Q: The target is a MerR family DNA-binding transcriptional regulator from Nocardiopsaceae.

Target sequence: MERLLTPREASRVLGVDPKTLIRWEGEGRLMSLRTLGGHRRYPRTLVEQLAVPVPPLEEVVSTLRQVHDRALEIGAREEAATIARLMAVLDAEG

Starting minibinder: SKEAKENLKEFIDSLIEYNKKHGVDVDPSGDWDRDDPKRLFIDFLDYLFDKLREYAREHGEEDGFFSDSDFRYLKVTLLRVFDKLLDRYERDQ

Predicted starting complex, target first:
Amino acid sequence: MERLLTPREASRVLGVDPKTLIRWEGEGRLMSLRTLGGHRRYPRTLVEQLAVPVPPLEEVVSTLRQVHDRALEIGAREEAATIARLMAVLDAEG
Amino acid sequence: SKEAKENLKEFIDSLIEYNKKHGVDVDPSGDWDRDDPKRLFIDFLDYLFDKLREYAREHGEEDGFFSDSDFRYLKVTLLRVFDKLLDRYERDQ
């Protein structure tokens, strides 16, 4: 089981205020899970990965290709086509 | 570039059509604009990754290189990249 961090713990790792985490989640920069009581929790590995710079686009495209190929294997052709469109967007940037 | 903006628009349109067709609308809180491109992308990724996980479970491939933590990492990474693309698109309008 992956360890879940409280907002306070996650903010300490990222060096930001807990309210910033909520704002980042609203902006799509961070994802959270909810407890039964509705309190936010953040997977530790996700928080630690977010503290690292975004990988080069070439690596992102390579990973997307693996997802695309897997989607084709399972017959998820519409999803594969959508991933291919995203790869085309990233290739035009790079 | 102009081509990149057009490709991005087409991608967002395809997300809209895909999510609408498959009923992938998971805004339970109402905190998100349903037409928000980042939300559309999150919903698509969640749906796709669930399909991939289900297939792997059914075929005994749960130990592949797409673990739950790999999917979460990829999702966050893609959202960070997508956010940068959206910023570029808005500035160039």

A: Nothing here is measured; all structures and effects on binding are computed predictions.

Q: What's the likely effect of the binder replacements A56S and K75E?

A: Likely a gain in binding, so this mutant becomes the baseline. In helix 2, S56 hydrogen-bonds to target R70, where alanine has no steady partner. In helix 3, position 75 trades contact with target M31 for a salt bridge to R23. The binder also shifts, and neither replacement can take sole credit.

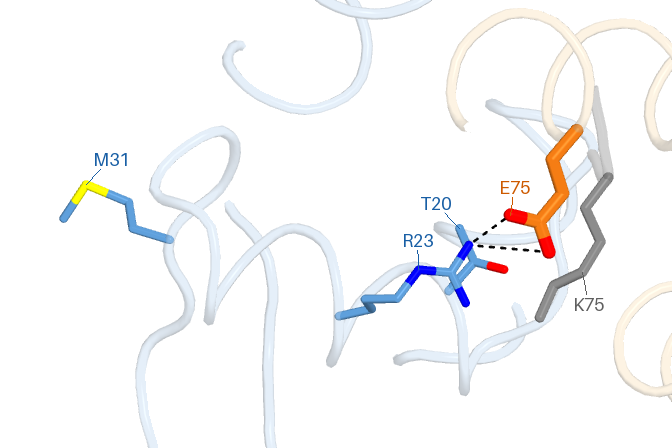
K75E beside target T20, R23 and M31, with the old side chain gray, the new one orange and target residues blue. Each close-up shows one of several predicted models, with close polar atoms joined by dashes; the discussion ignores those that don't recur across predictions.

Q: Is the F11W, D31E mutant predicted to bind more weakly than the baseline, or more strongly?

A: More weakly, most likely. In helix 1, tryptophan keeps phenylalanine's contacts with target T82, R85 and L86 and adds a hydrogen bond to the T82 backbone, while loop position 31 stays unengaged. Binder N7 loses target V89, perhaps because the larger ring nudges the helix.

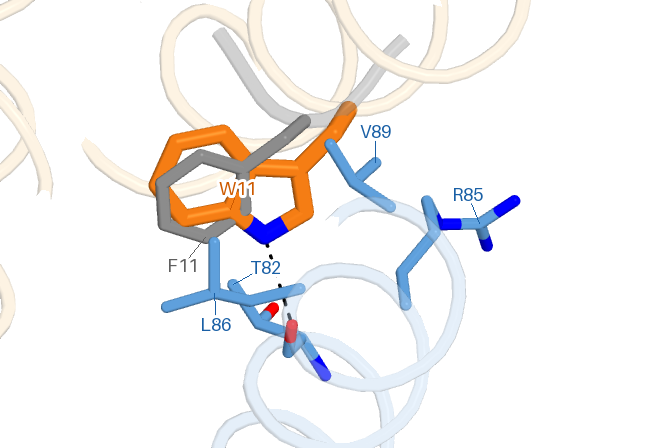
F11W with target T82, R85, L86 and V89.

Q: Would D43N disrupt binding?

A: No, it is predicted to enhance binding, and it is kept. This helix 2 position gives up a salt bridge to target K19 and finds no new partner, while binder K51 settles against target E79. The contacts don't readily explain the gain.

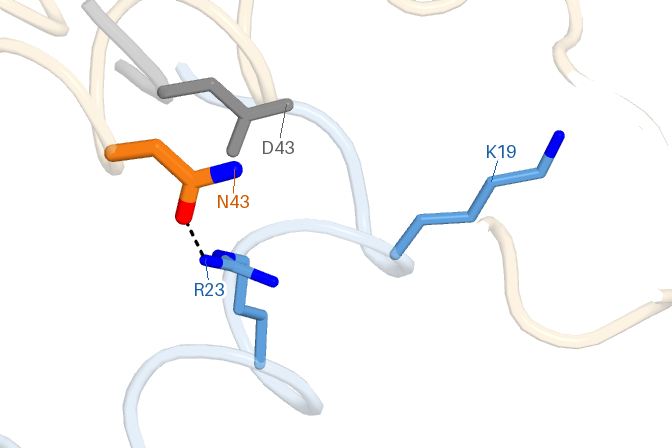
D43N with target K19 and R23.

Q: What should F11K with K21N do?

A: Likely cause a large loss in binding, with no reliable placement of the binder. The pair removes the ring lying against target T82, R85 and L86, and binder K21's salt bridge to target E78. Putting a charge in the ring's place is plausibly costly.

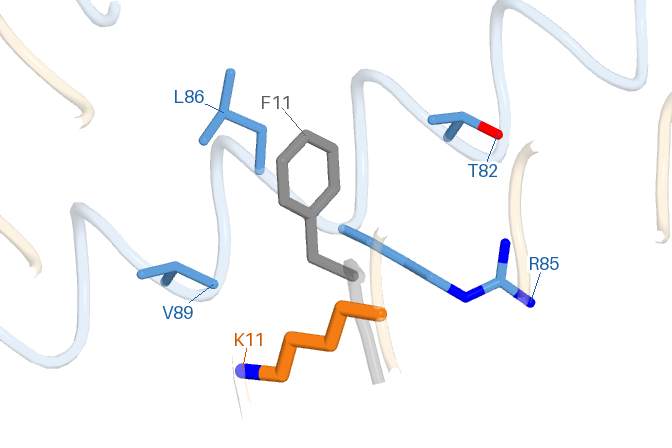
F11K laid onto the earlier design's pose, with target T82, R85, L86 and V89.

Q: Is the R39M, L48F mutant expected to bind more weakly or more strongly?

A: More strongly, most likely, and both helix 2 replacements join the baseline. M39 reaches target L4, where arginine has no steady contact. F48 keeps leucine's contacts with target E79 and I83 and adds V67 and A71, suggesting a better-filled hydrophobic pocket. The binder repositions, bringing its W32 against target L4 and T35 and pairing its D31 backbone with that of target L36.

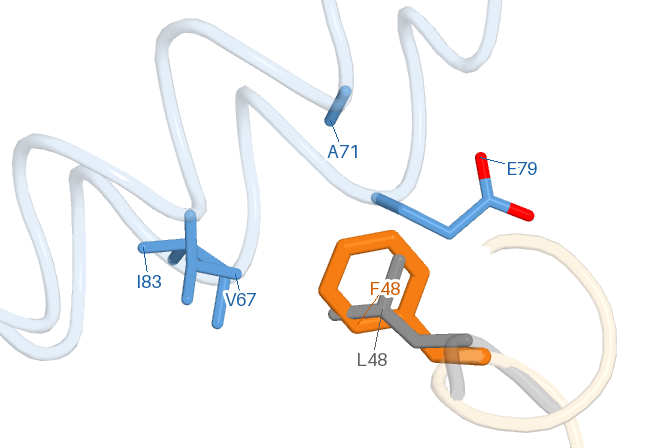
L48F with target V67, A71, E79 and I83, the old binder laid onto the new pose.

Q: Would N7D with L15R disrupt binding?

A: Yes, severely, according to the prediction, which finds no dependable bound arrangement. In baseline helix 1, N7 hydrogen-bonds to the backbone of target A88, and L15 grazes target T82. Aspartate lacks asparagine's donor group, and arginine brings charge to a nonpolar position; either could be responsible.

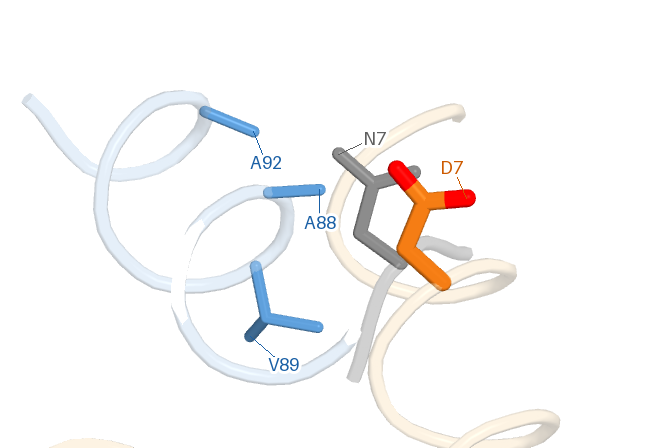
N7D with target A88, V89 and A92.

Q: What's the likely effect of D33E and D83E?

A: Likely a loss in binding. Loop position 33 lets go of target L36, and position 83 in helix 3 leaves target M31. Binder D31's backbone bond to target L36 also goes. The charges are unchanged, so the extra length may fit poorly.

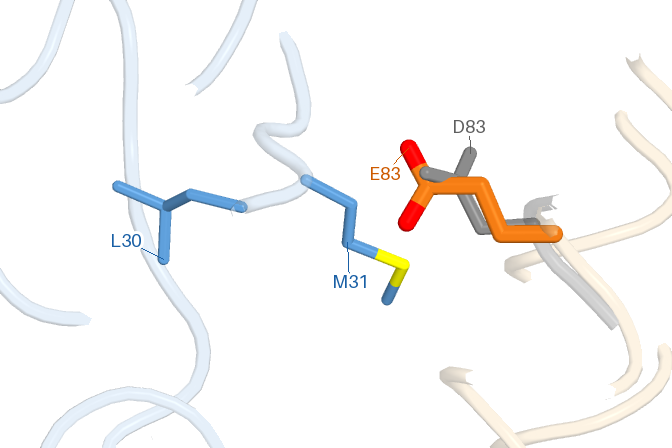
D83E with target L30 and M31.

Q: Would R80N make predicted binding weaker or stronger?

A: Weaker, most likely. From helix 3, arginine hydrogen-bonds to the backbone of target Q49, L50 and V52 and rests against L46 and V54. Asparagine only brushes target V52 and V54, apparently too short to supply those bonds.

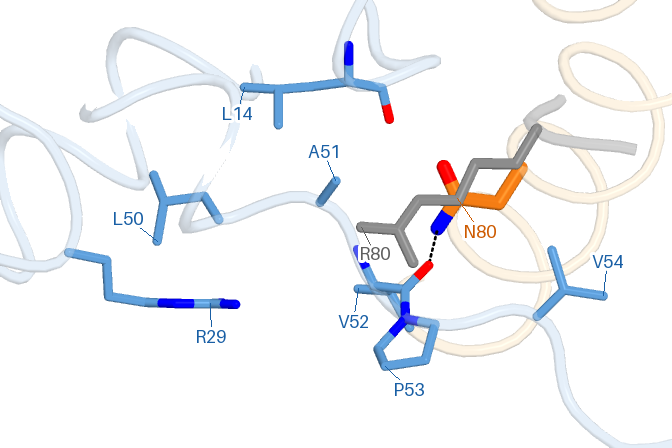
R80N with target L14, R29, L50, A51, V52, P53 and V54.

Q: Would S56N disrupt binding?

A: No, predicted binding looks undisturbed, and the baseline keeps serine. Both polar side chains hydrogen-bond to target R70, which may be why the exchange matters little.

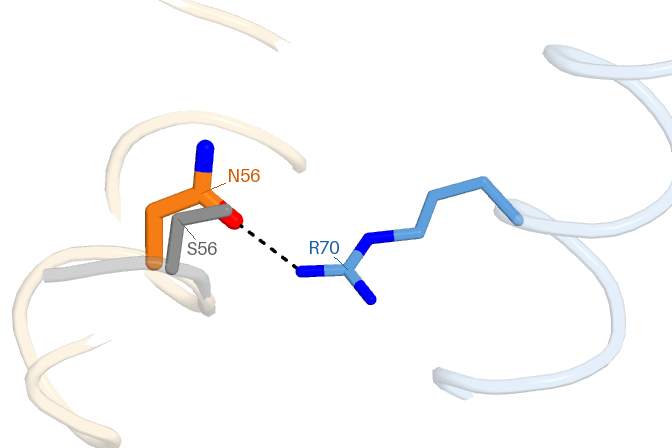
S56N with target R70.

Q: What is expected from W32M with F48H?

A: Likely a loss in binding. Methionine retains much of tryptophan's footprint, including target L4, T35 and R41. The smaller, more polar histidine keeps target E79 and I83 but loses V67 and A71, and binder S56 releases target R70. Poorer hydrophobic packing is a reasonable explanation.

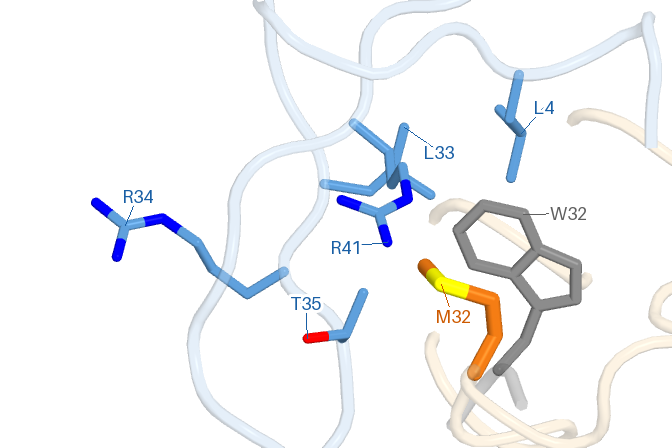
W32M with target L4, L33, R34, T35 and R41.

Q: Is the L15D, D83E mutant predicted to be a weaker or stronger binder?

A: Far weaker, most likely. Position 15 loses its light touch on target T82, position 83 again leaves target M31, and binder W32 comes away from target L4, T35 and R41. Both mutants with a charge at 15 fare badly, so leucine may support the binder's fold, though neither isolates that replacement.

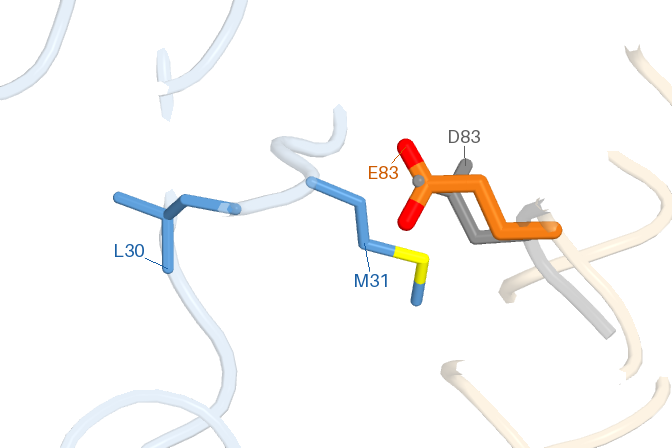
D83E with target L30 and M31.

Q: Would V81L with R88Y disrupt binding?

A: No, modelled binding improves, and both helix 3 replacements enter the baseline. Leucine sits against target L90, which the shorter valine scarcely reaches. Tyrosine gives up arginine's salt bridge to target E93 and has no steady partner. Better nonpolar packing may outweigh that loss.

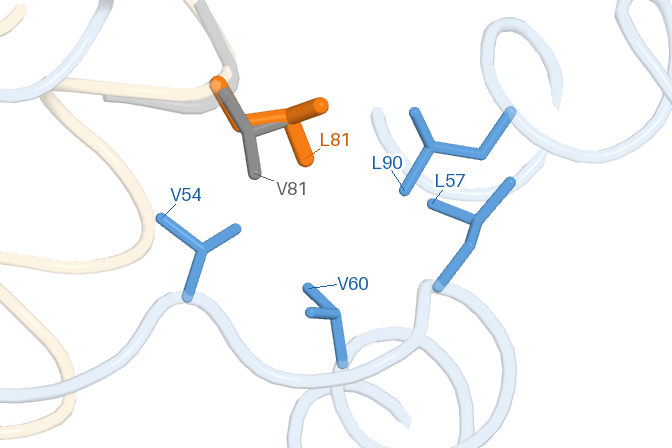
V81L with target V54, L57, V60 and L90.

Q: What's the likely effect of D35N with L79F?

A: Likely a large loss in binding. Loop position 35 has no steady target contact either way, and in helix 3 phenylalanine meets target M31, P43 and L46 just as leucine does. However, binder E75 loses target T45 and binder R80 no longer lies against target R29, so the ring may displace its neighbours.

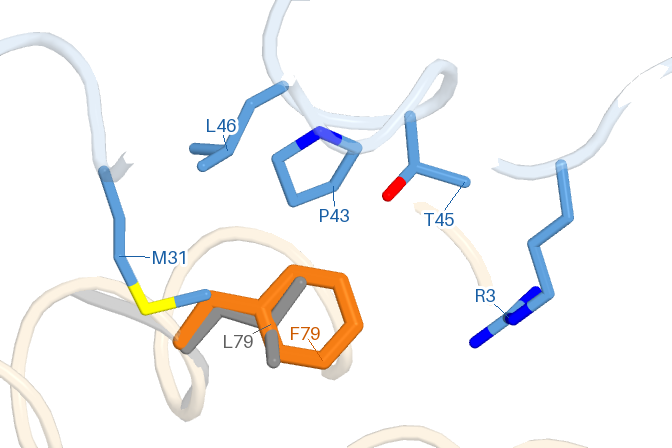
L79F with target R3, M31, P43, T45 and L46.

Q: Is the H22N, F48W mutant expected to bind more weakly or more strongly?

A: Much more weakly, most likely. Position 22 in helix 1 loses its hydrogen bond to target E78. Tryptophan at 48 misses target A71, and binder F44 parts from target E79 and I83, suggesting that this ring is too bulky for the pocket.

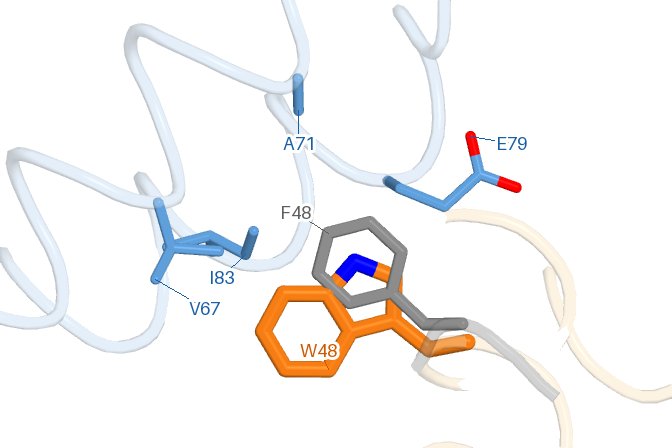
F48W with target V67, A71, E79 and I83.

Q: Would S1L with E61S disrupt binding?

A: Yes, predicted binding falls sharply. The binder's first residue loses only a faint contact with target A92, but loop position 61 loses its salt bridge to target R70. Binder Y55 and S56 also disengage from that arginine, so the damage plausibly centres there.

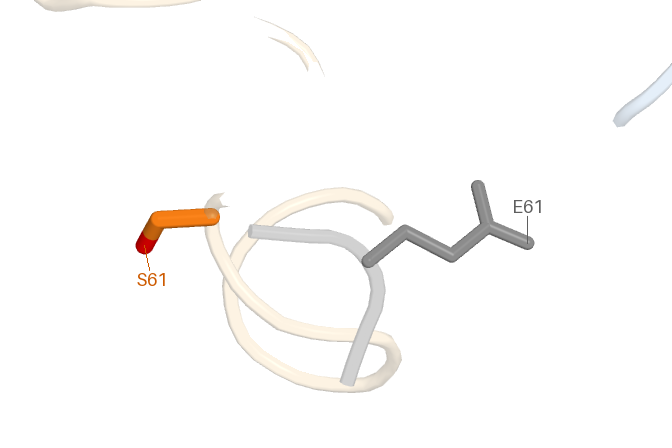
E61S, the old binder laid onto the new pose, with no target residue close enough to draw.

Q: What should M39E with E61A do?

A: Likely cause a large loss in binding. As the binder shifts, position 39 leaves target L4 and L33 for a hydrogen bond to T6 and a salt bridge to R8, close to the like charge of target E9. Alanine at 61 cannot bridge to target R70. The new polar contacts apparently fail to compensate.

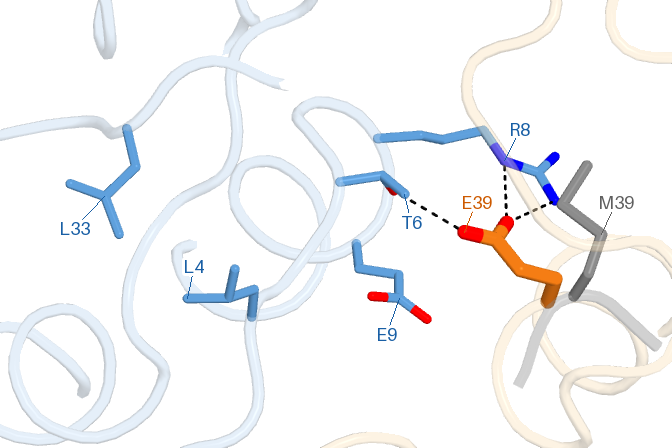
M39E with target L4, T6, R8, E9 and L33.

Q: Which design comes out best overall?

A: The baseline carrying A56S, K75E, D43N, R39M, L48F, V81L and R88Y. It is predicted to bind far better than the start, with a confidently modelled interface.

Its sequence: SKEAKENLKEFIDSLIEYNKKHGVDVDPSGDWDRDDPKMLFINFLDYFFDKLREYSREHGEEDGFFSDSDFRYLEVTLLRLFDKLLDYYERDQ

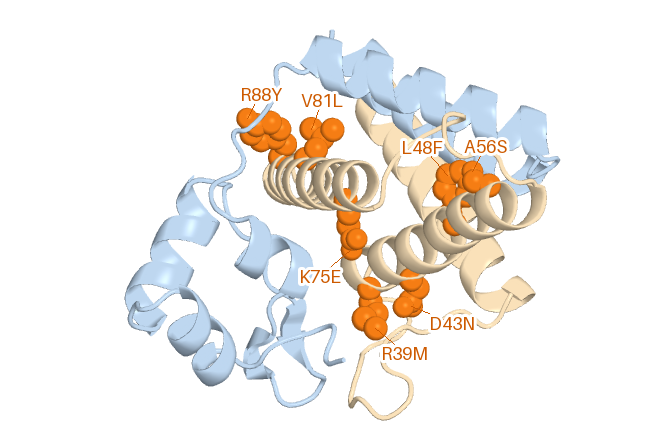
The whole final complex, target pale blue and binder pale orange, with side chains that differ from the start as orange spheres.

Q: What does this target want from a binder?

A: The predictions favor well-fitted nonpolar side chains: binder F48 against target V67, A71 and I83, binder F11 against target T82, R85 and L86, binder W32 and M39 around target L4 and L33, and leucines at binder 79 and 81. Among polar contacts, they favor a long donor, binder R80, for the target backbone at L50 and V52; binder E61 plus serine or asparagine at 56 for target R70; and binder K21 and H22 for target E78.

They disfavor shortening binder R80. With less certainty, since these replacements come in pairs, they also disfavor bulkier side chains at binder 11, 48 and 79, histidine at 48, charges at 7, 11, 15 and 39, longer acids at 33 and 83, and removing the acid at 61.